# Fitting a nanobody to a DUF2141 protein

How does a binder grip both greasy loop side chains and strands that mix aromatic, polar and charged groups? That is the problem posed by this site on a DUF2141 domain-containing protein from Alteromonadales.

Target sequence: MKRMTLLTTLSLAFASNIALANSVTFTIEQVKNDKGTILAQLFKGATNYKAGKAVSAQQVKAKQGSISITFNNLEPGEYAIRYFHDENNNGKLETNMFGMPTEGYGYSNNAKGNFGPADYNDMKFTVSTTPITTQSTVSY

Starting nanobody: EVQLVESGGGLVQAGGSLRLSCAASGSIPSDNLMGWYRQAPGKQRVVVASITIEGRTAYSNSVKGRFTISRDNAKNTVYLQMNSLKPEDTAVYYCWLLDDWAVIYWGQGTQVTVSS

Every structure and outcome here is a prediction, with no measurement behind it. Numbering runs sequentially along each chain, not by an antibody scheme. Swaps are always in the binder and are made on the template, the best design so far.

## The strand surface and the Met97 loop

Binder Leu33 and Ser50 touch target Met97, while Trp101 lies across the target's strands. If we make Leu33→Ser/Ser50→Val/Trp101→Tyr, does binding suffer?

Yes, predicted binding suffers badly. No reliable pose emerges, so we can only infer that smaller side chains at 33 and 101, or the missing hydroxyl at 50, may contribute.

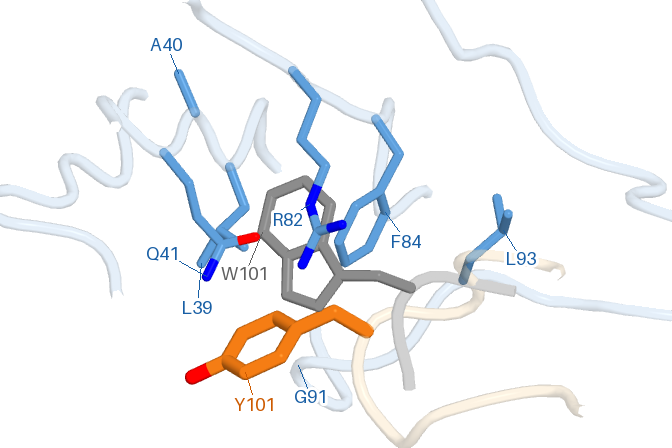
Trp101→Tyr near target Gln41, Arg82 and Phe84, with the old side chain gray, the new orange and the target blue. Here and below, any dashes link polar atoms that lie close in one sampled model; the discussion ignores those that don't recur across predictions.

Ser50 hydrogen-bonds to the target's Met97 backbone, Asp100 meets its Lys92 and Leu93, and Trp101 covers its strands. Does Ser50→Tyr/Asp100→His/Trp101→Ile make a better or a worse binder?

A far worse one, computationally, with no clear placement. Tyrosine may crowd the loop, and isoleucine lacks tryptophan's broad face.

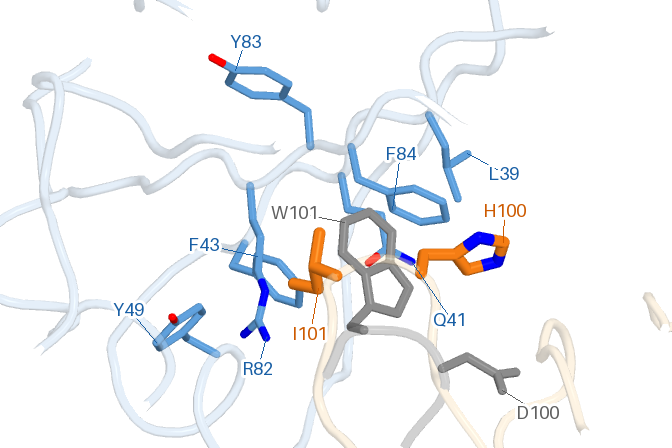
Trp101→Ile/Asp100→His, with target Gln41, Arg82, Tyr83 and Phe84.

Asp31 forms a salt bridge with target Lys92, Ser50 holds target Met97, and Thr57 grazes it. Which way, if any, does Asp31→Asn/Ser50→Lys/Thr57→Arg move binding?

Sharply downward in the prediction, leaving the pose uncertain. Losing the charge pair could matter, as could forcing a long lysine into serine's space.

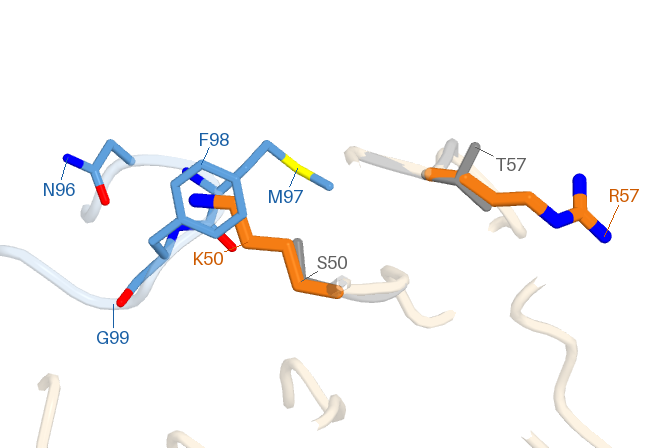
Ser50→Lys/Thr57→Arg overlaid on the template's pose, beside target Met97 and Phe98.

Leu98 rests on target Thr95 and Gly99, Val103 meets target Pro117, and Pro29 has no lasting contact. Would Pro29→Ser/Leu98→Lys/Val103→Arg hurt binding?

Yes, expected binding falls steeply, and no dependable complex appears. Two hydrophobic contact residues become charged, which may make them costly to bury.

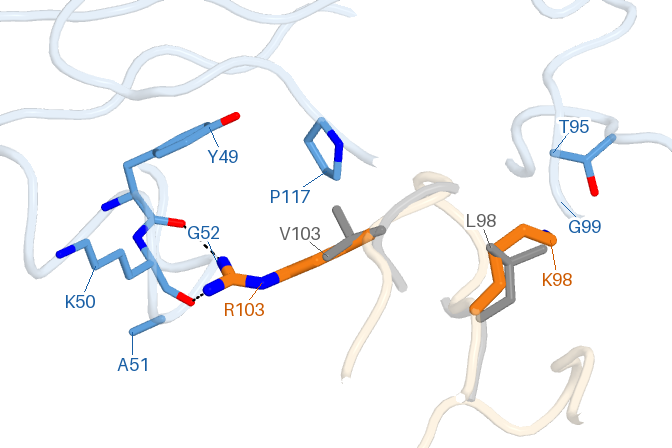
Val103→Arg/Leu98→Lys, with target Thr95, Gly99 and Pro117.

Return to Leu33 and Ser50, both against target Met97. Is the binder better or worse with Leu33→Phe/Ser50→Gly?

Much worse, as modelled, and its position is unresolved. Glycine has no hydroxyl to offer, and phenylalanine may fit poorly where leucine sat.

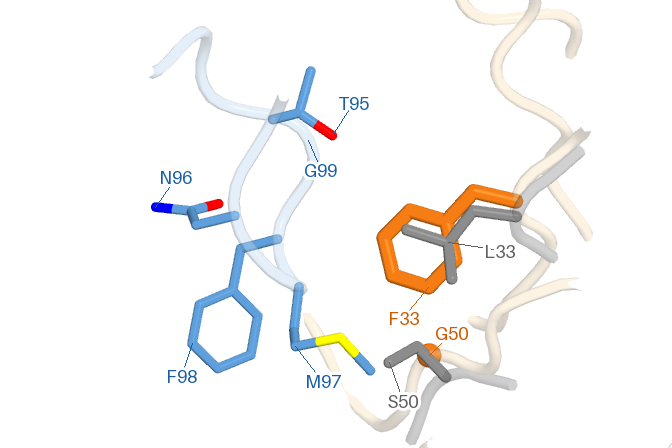
Leu33→Phe/Ser50→Gly beside the target loop from Thr95 to Gly99.

## Along CDR3

Trp96 presses on target Phe98, Tyr59 skims it, and Trp101 spans the strands. In what direction does Tyr59→Val/Trp96→Ile/Trp101→Gly take binding?

Far downward, by prediction. There is no trustworthy pose, but removing two large contact rings probably sacrifices considerable packing.

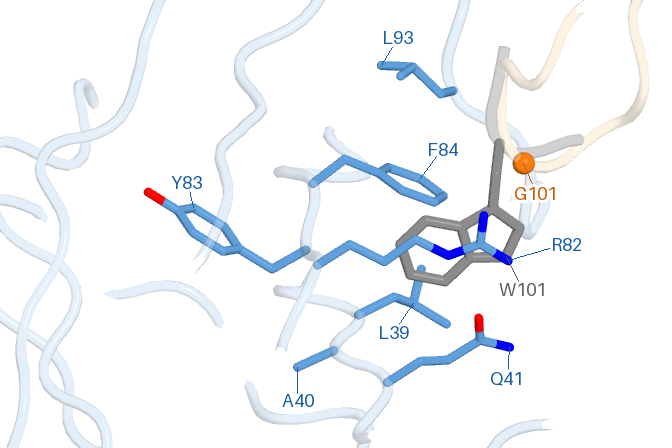
Trp101→Gly placed on the template's pose, near target Gln41, Arg82 and Phe84.

Arg56 only brushes target Met97, whereas Leu98 sits against target Thr95 and Gly99. If we try Arg56→Gly/Leu98→His, does binding suffer?

Yes, the computed loss is large, with no settled arrangement. A rigid, polar ring may suit position 98 poorly, or glycine may loosen CDR2.

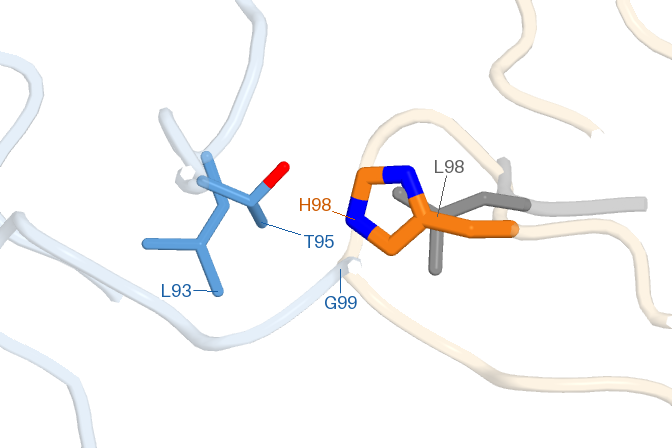
Leu98→His, with target Leu93, Thr95 and Gly99.

Thr57 grazes the target's Met97, Leu98 meets its Thr95 and Gly99, and Asp100 bonds backbone to backbone with its Leu93. How would you judge Thr57→Ile/Leu98→Phe/Asp100→Ile, better or worse?

Far worse in the prediction, without a convincing pose. Extra hydrophobic surface seems insufficient, perhaps because phenylalanine needs more room than leucine.

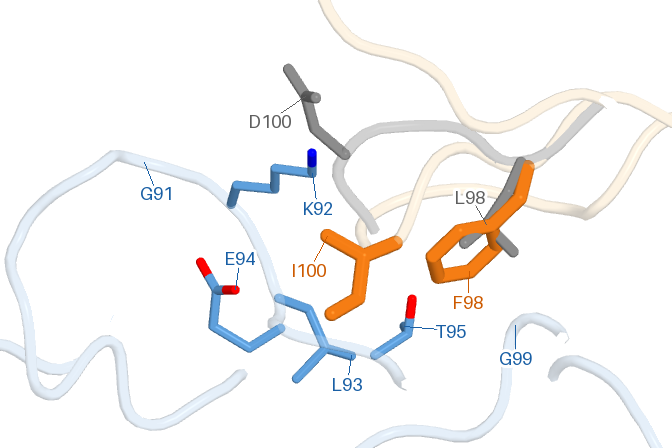
Asp100→Ile/Leu98→Phe overlaid on the template's pose, near target Lys92, Leu93 and Thr95.

Ile51 hardly reaches target Met97, while Trp101 contacts target Leu39 to Gln41 and Arg82 to Phe84. Where does Ile51→Val/Trp101→Thr send binding?

Steeply downward, as computed, and the docking is uncertain. The swap at 51 is conservative, so suspicion falls on the lost tryptophan, though neither is tested alone.

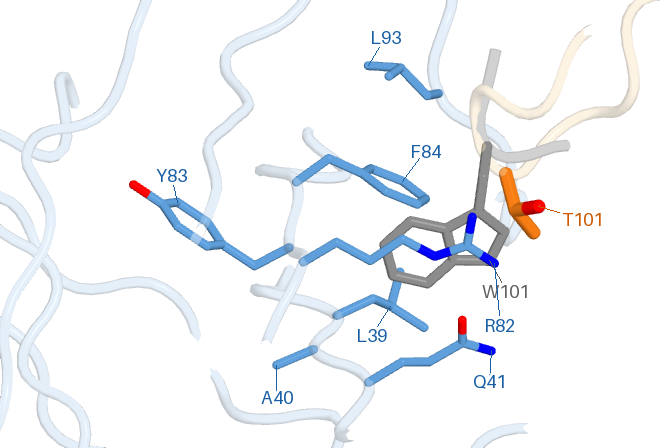
Trp101→Thr set on the template's pose, among target Leu39, Gln41, Arg82 and Phe84.

## Around target Met97, Gly99 and Pro117

The starting nanobody is still our template. Its Ser50 bonds to the target's Met97 backbone, and Ile104 has no regular partner. Would Ser50→Thr/Ile104→Trp hurt binding?

No, predicted binding improves, and this design becomes the template. Thr50 keeps the hydrogen bond and packing. Trp104 reaches target Gly99, Met100, Phe115 and Gly116, and binder Trp96 gains contact with Gly99. The large ring plausibly covers unused surface, though threonine may also help.

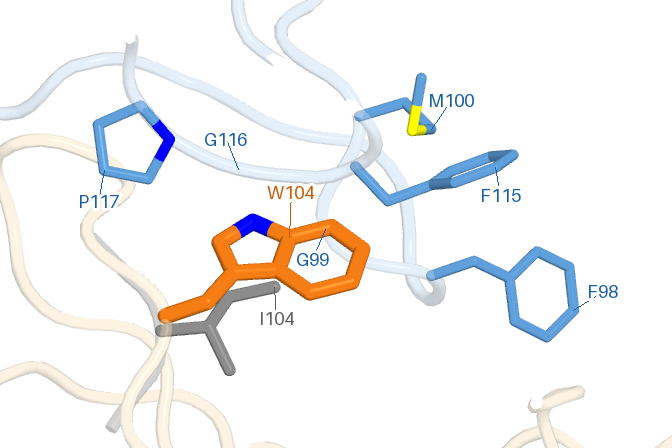
Ile104→Trp, with target Gly99, Met100, Phe115 and Gly116.

Thr57 still skims target Met97, and Leu98 lies on target Thr95 and Gly99. Does Thr57→Ala/Leu98→Tyr give a better or a worse binder?

A much worse one, by prediction, with no reliable placement. As with histidine and phenylalanine, a ring at 98 may crowd the target loop.

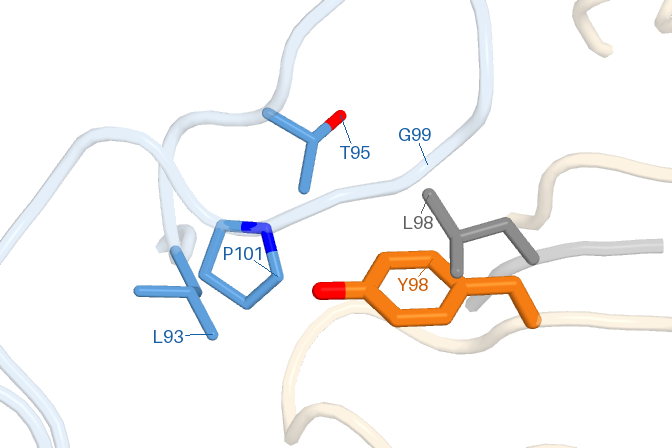
Leu98→Tyr, with target Leu93, Thr95, Gly99 and Pro101.

Thr50 hydrogen-bonds to the backbone of target Met97, a residue Thr57 scarcely meets. Which way does Thr50→Asp/Thr57→Ile move binding?

Downward, by a wide computed margin, and the pose is unclear. Aspartate may bury an unpaired charge, and it cannot donate a hydrogen bond as a hydroxyl can.

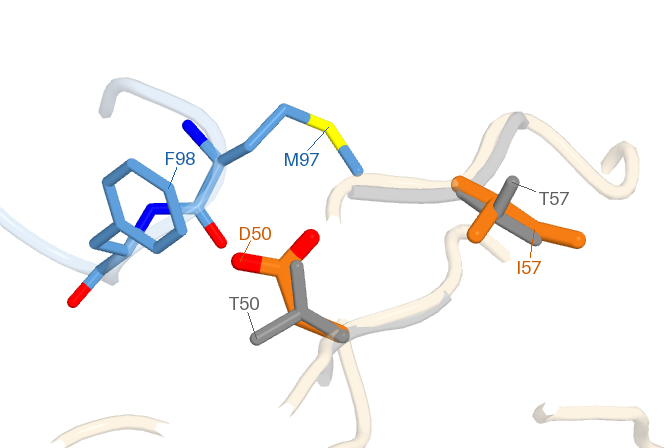
Thr50→Asp/Thr57→Ile overlaid on the template's pose, beside target Met97 and Phe98.

Asp100 meets the target's Lys92 and Leu93, Val103 its Pro117, and Trp104 the patch around its Met100 and Phe115. If we make Asp100→Tyr/Val103→Gln/Trp104→Phe, does binding suffer?

Yes, modelled binding suffers greatly. Tyr100 retains the old contacts and Gln103 adds a hydrogen bond to target Arg82, but Phe104 touches only target Gly116 and Pro117, and binder Asp31 loses its packing against Lys92. The new bond may not repay the lost packing.

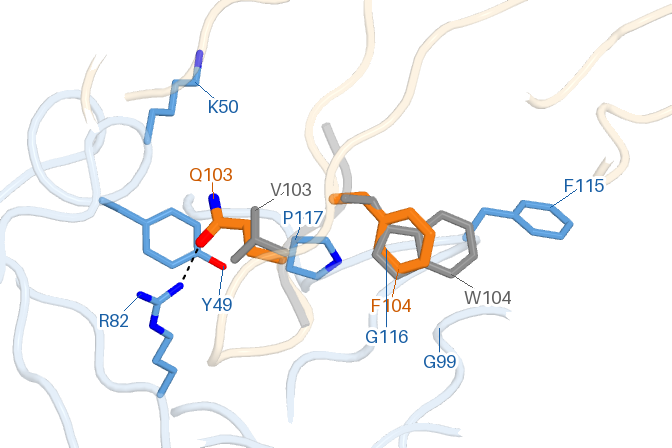
Trp104→Phe/Val103→Gln, with target Arg82, Gly116 and Pro117.

## The CDR2 edge and CDR3

Arg56 brushes target Met97, Ala58 contacts target Met97 and Phe98, and Leu98 meets target Thr95 and Gly99. Is Arg56→Tyr/Ala58→Ile/Leu98→Gln better or worse?

Far worse, as predicted. Yet those contacts persist, Gln98 adds hydrogen bonds to Thr95 and the Gly99 backbone, and binder Glu1 reaches target Lys50. The contacts do not explain this loss.

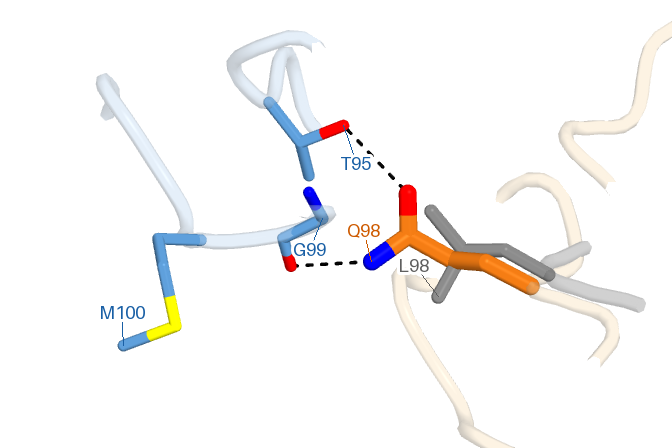
Leu98→Gln, with target Thr95, Gly99 and Met100.

Arg56 sits at the fringe of target Met97, and Trp101 covers the strands, including target Arg82. In what direction does Arg56→Met/Trp101→Lys push binding?

Sharply downward in the calculation, with no credible pose. Lysine gives up the flat ring and may be repelled by Arg82.

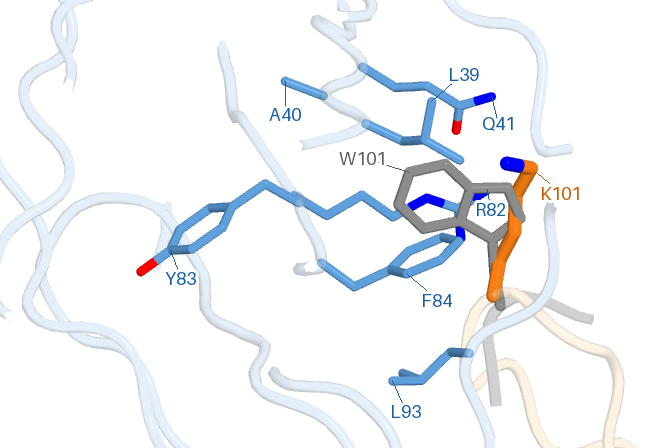
Trp101→Lys placed on the template's pose, near target Gln41, Arg82 and Phe84.

Ile51 grazes target Met97, Leu98 rests on target Thr95 and Gly99, and Tyr105 makes no consistent contact. Would Ile51→Leu/Leu98→Ala/Tyr105→Ile hurt binding?

No, expected binding improves, making this the template. Leu51 and Ile105 remain peripheral, Ala98 only brushes Gly99, and binder Trp101 loses target Leu39. No new contact explains the gain. Alanine might ease crowding, but either companion swap could be responsible.

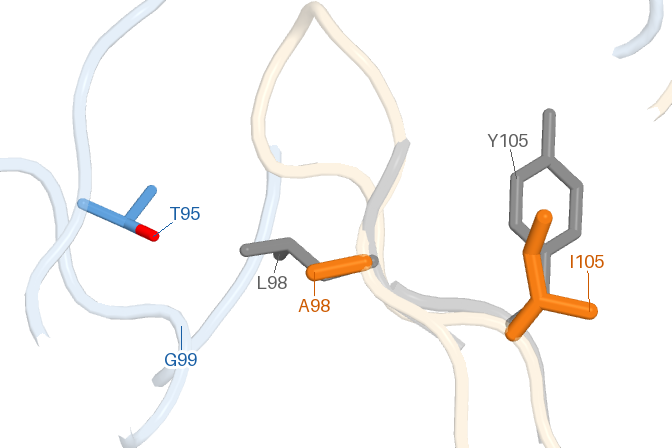
Leu98→Ala/Tyr105→Ile, with target Thr95 and Gly99.

## The whole interface

The best design overall carries Ser50→Thr/Ile51→Leu/Leu98→Ala/Ile104→Trp/Tyr105→Ile. It is predicted to bind better than the start, with moderate confidence in its interface. Here Trp104 lies against target Gly99 and Met100 and hydrogen-bonds to the Gly99 backbone.

Final sequence: EVQLVESGGGLVQAGGSLRLSCAASGSIPSDNLMGWYRQAPGKQRVVVATLTIEGRTAYSNSVKGRFTISRDNAKNTVYLQMNSLKPEDTAVYYCWLADDWAVWIWGQGTQVTVSS

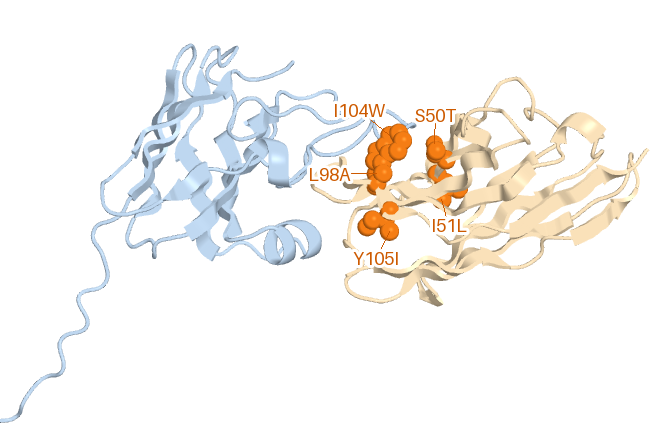
The final complex, with the target pale blue, the binder pale orange and side chains changed from the start as orange spheres.

So what does this target want? Swaps always come in groups here, so each preference is an inference. The predictions favor broad tryptophan rings at binder positions 101, over the strands, and 104, beside target Gly99 and Met100. They favor surrounding target Met97 and Phe98 with binder Leu33, Val47, Thr52, Ala58 and Trp96, while Tyr37 and a small hydroxyl side chain at 50 bond to that loop's backbone. The best design also keeps Asp31 paired with target Lys92, Asp100 and Ala102 against target Leu93, and Val103 on target Pro117.

At binder position 98, the predictions favor alanine or leucine over rings and long polar side chains. They argue against replacing Trp101, placing bulk or charge at 50, and assuming that extra hydrogen bonds make a better design.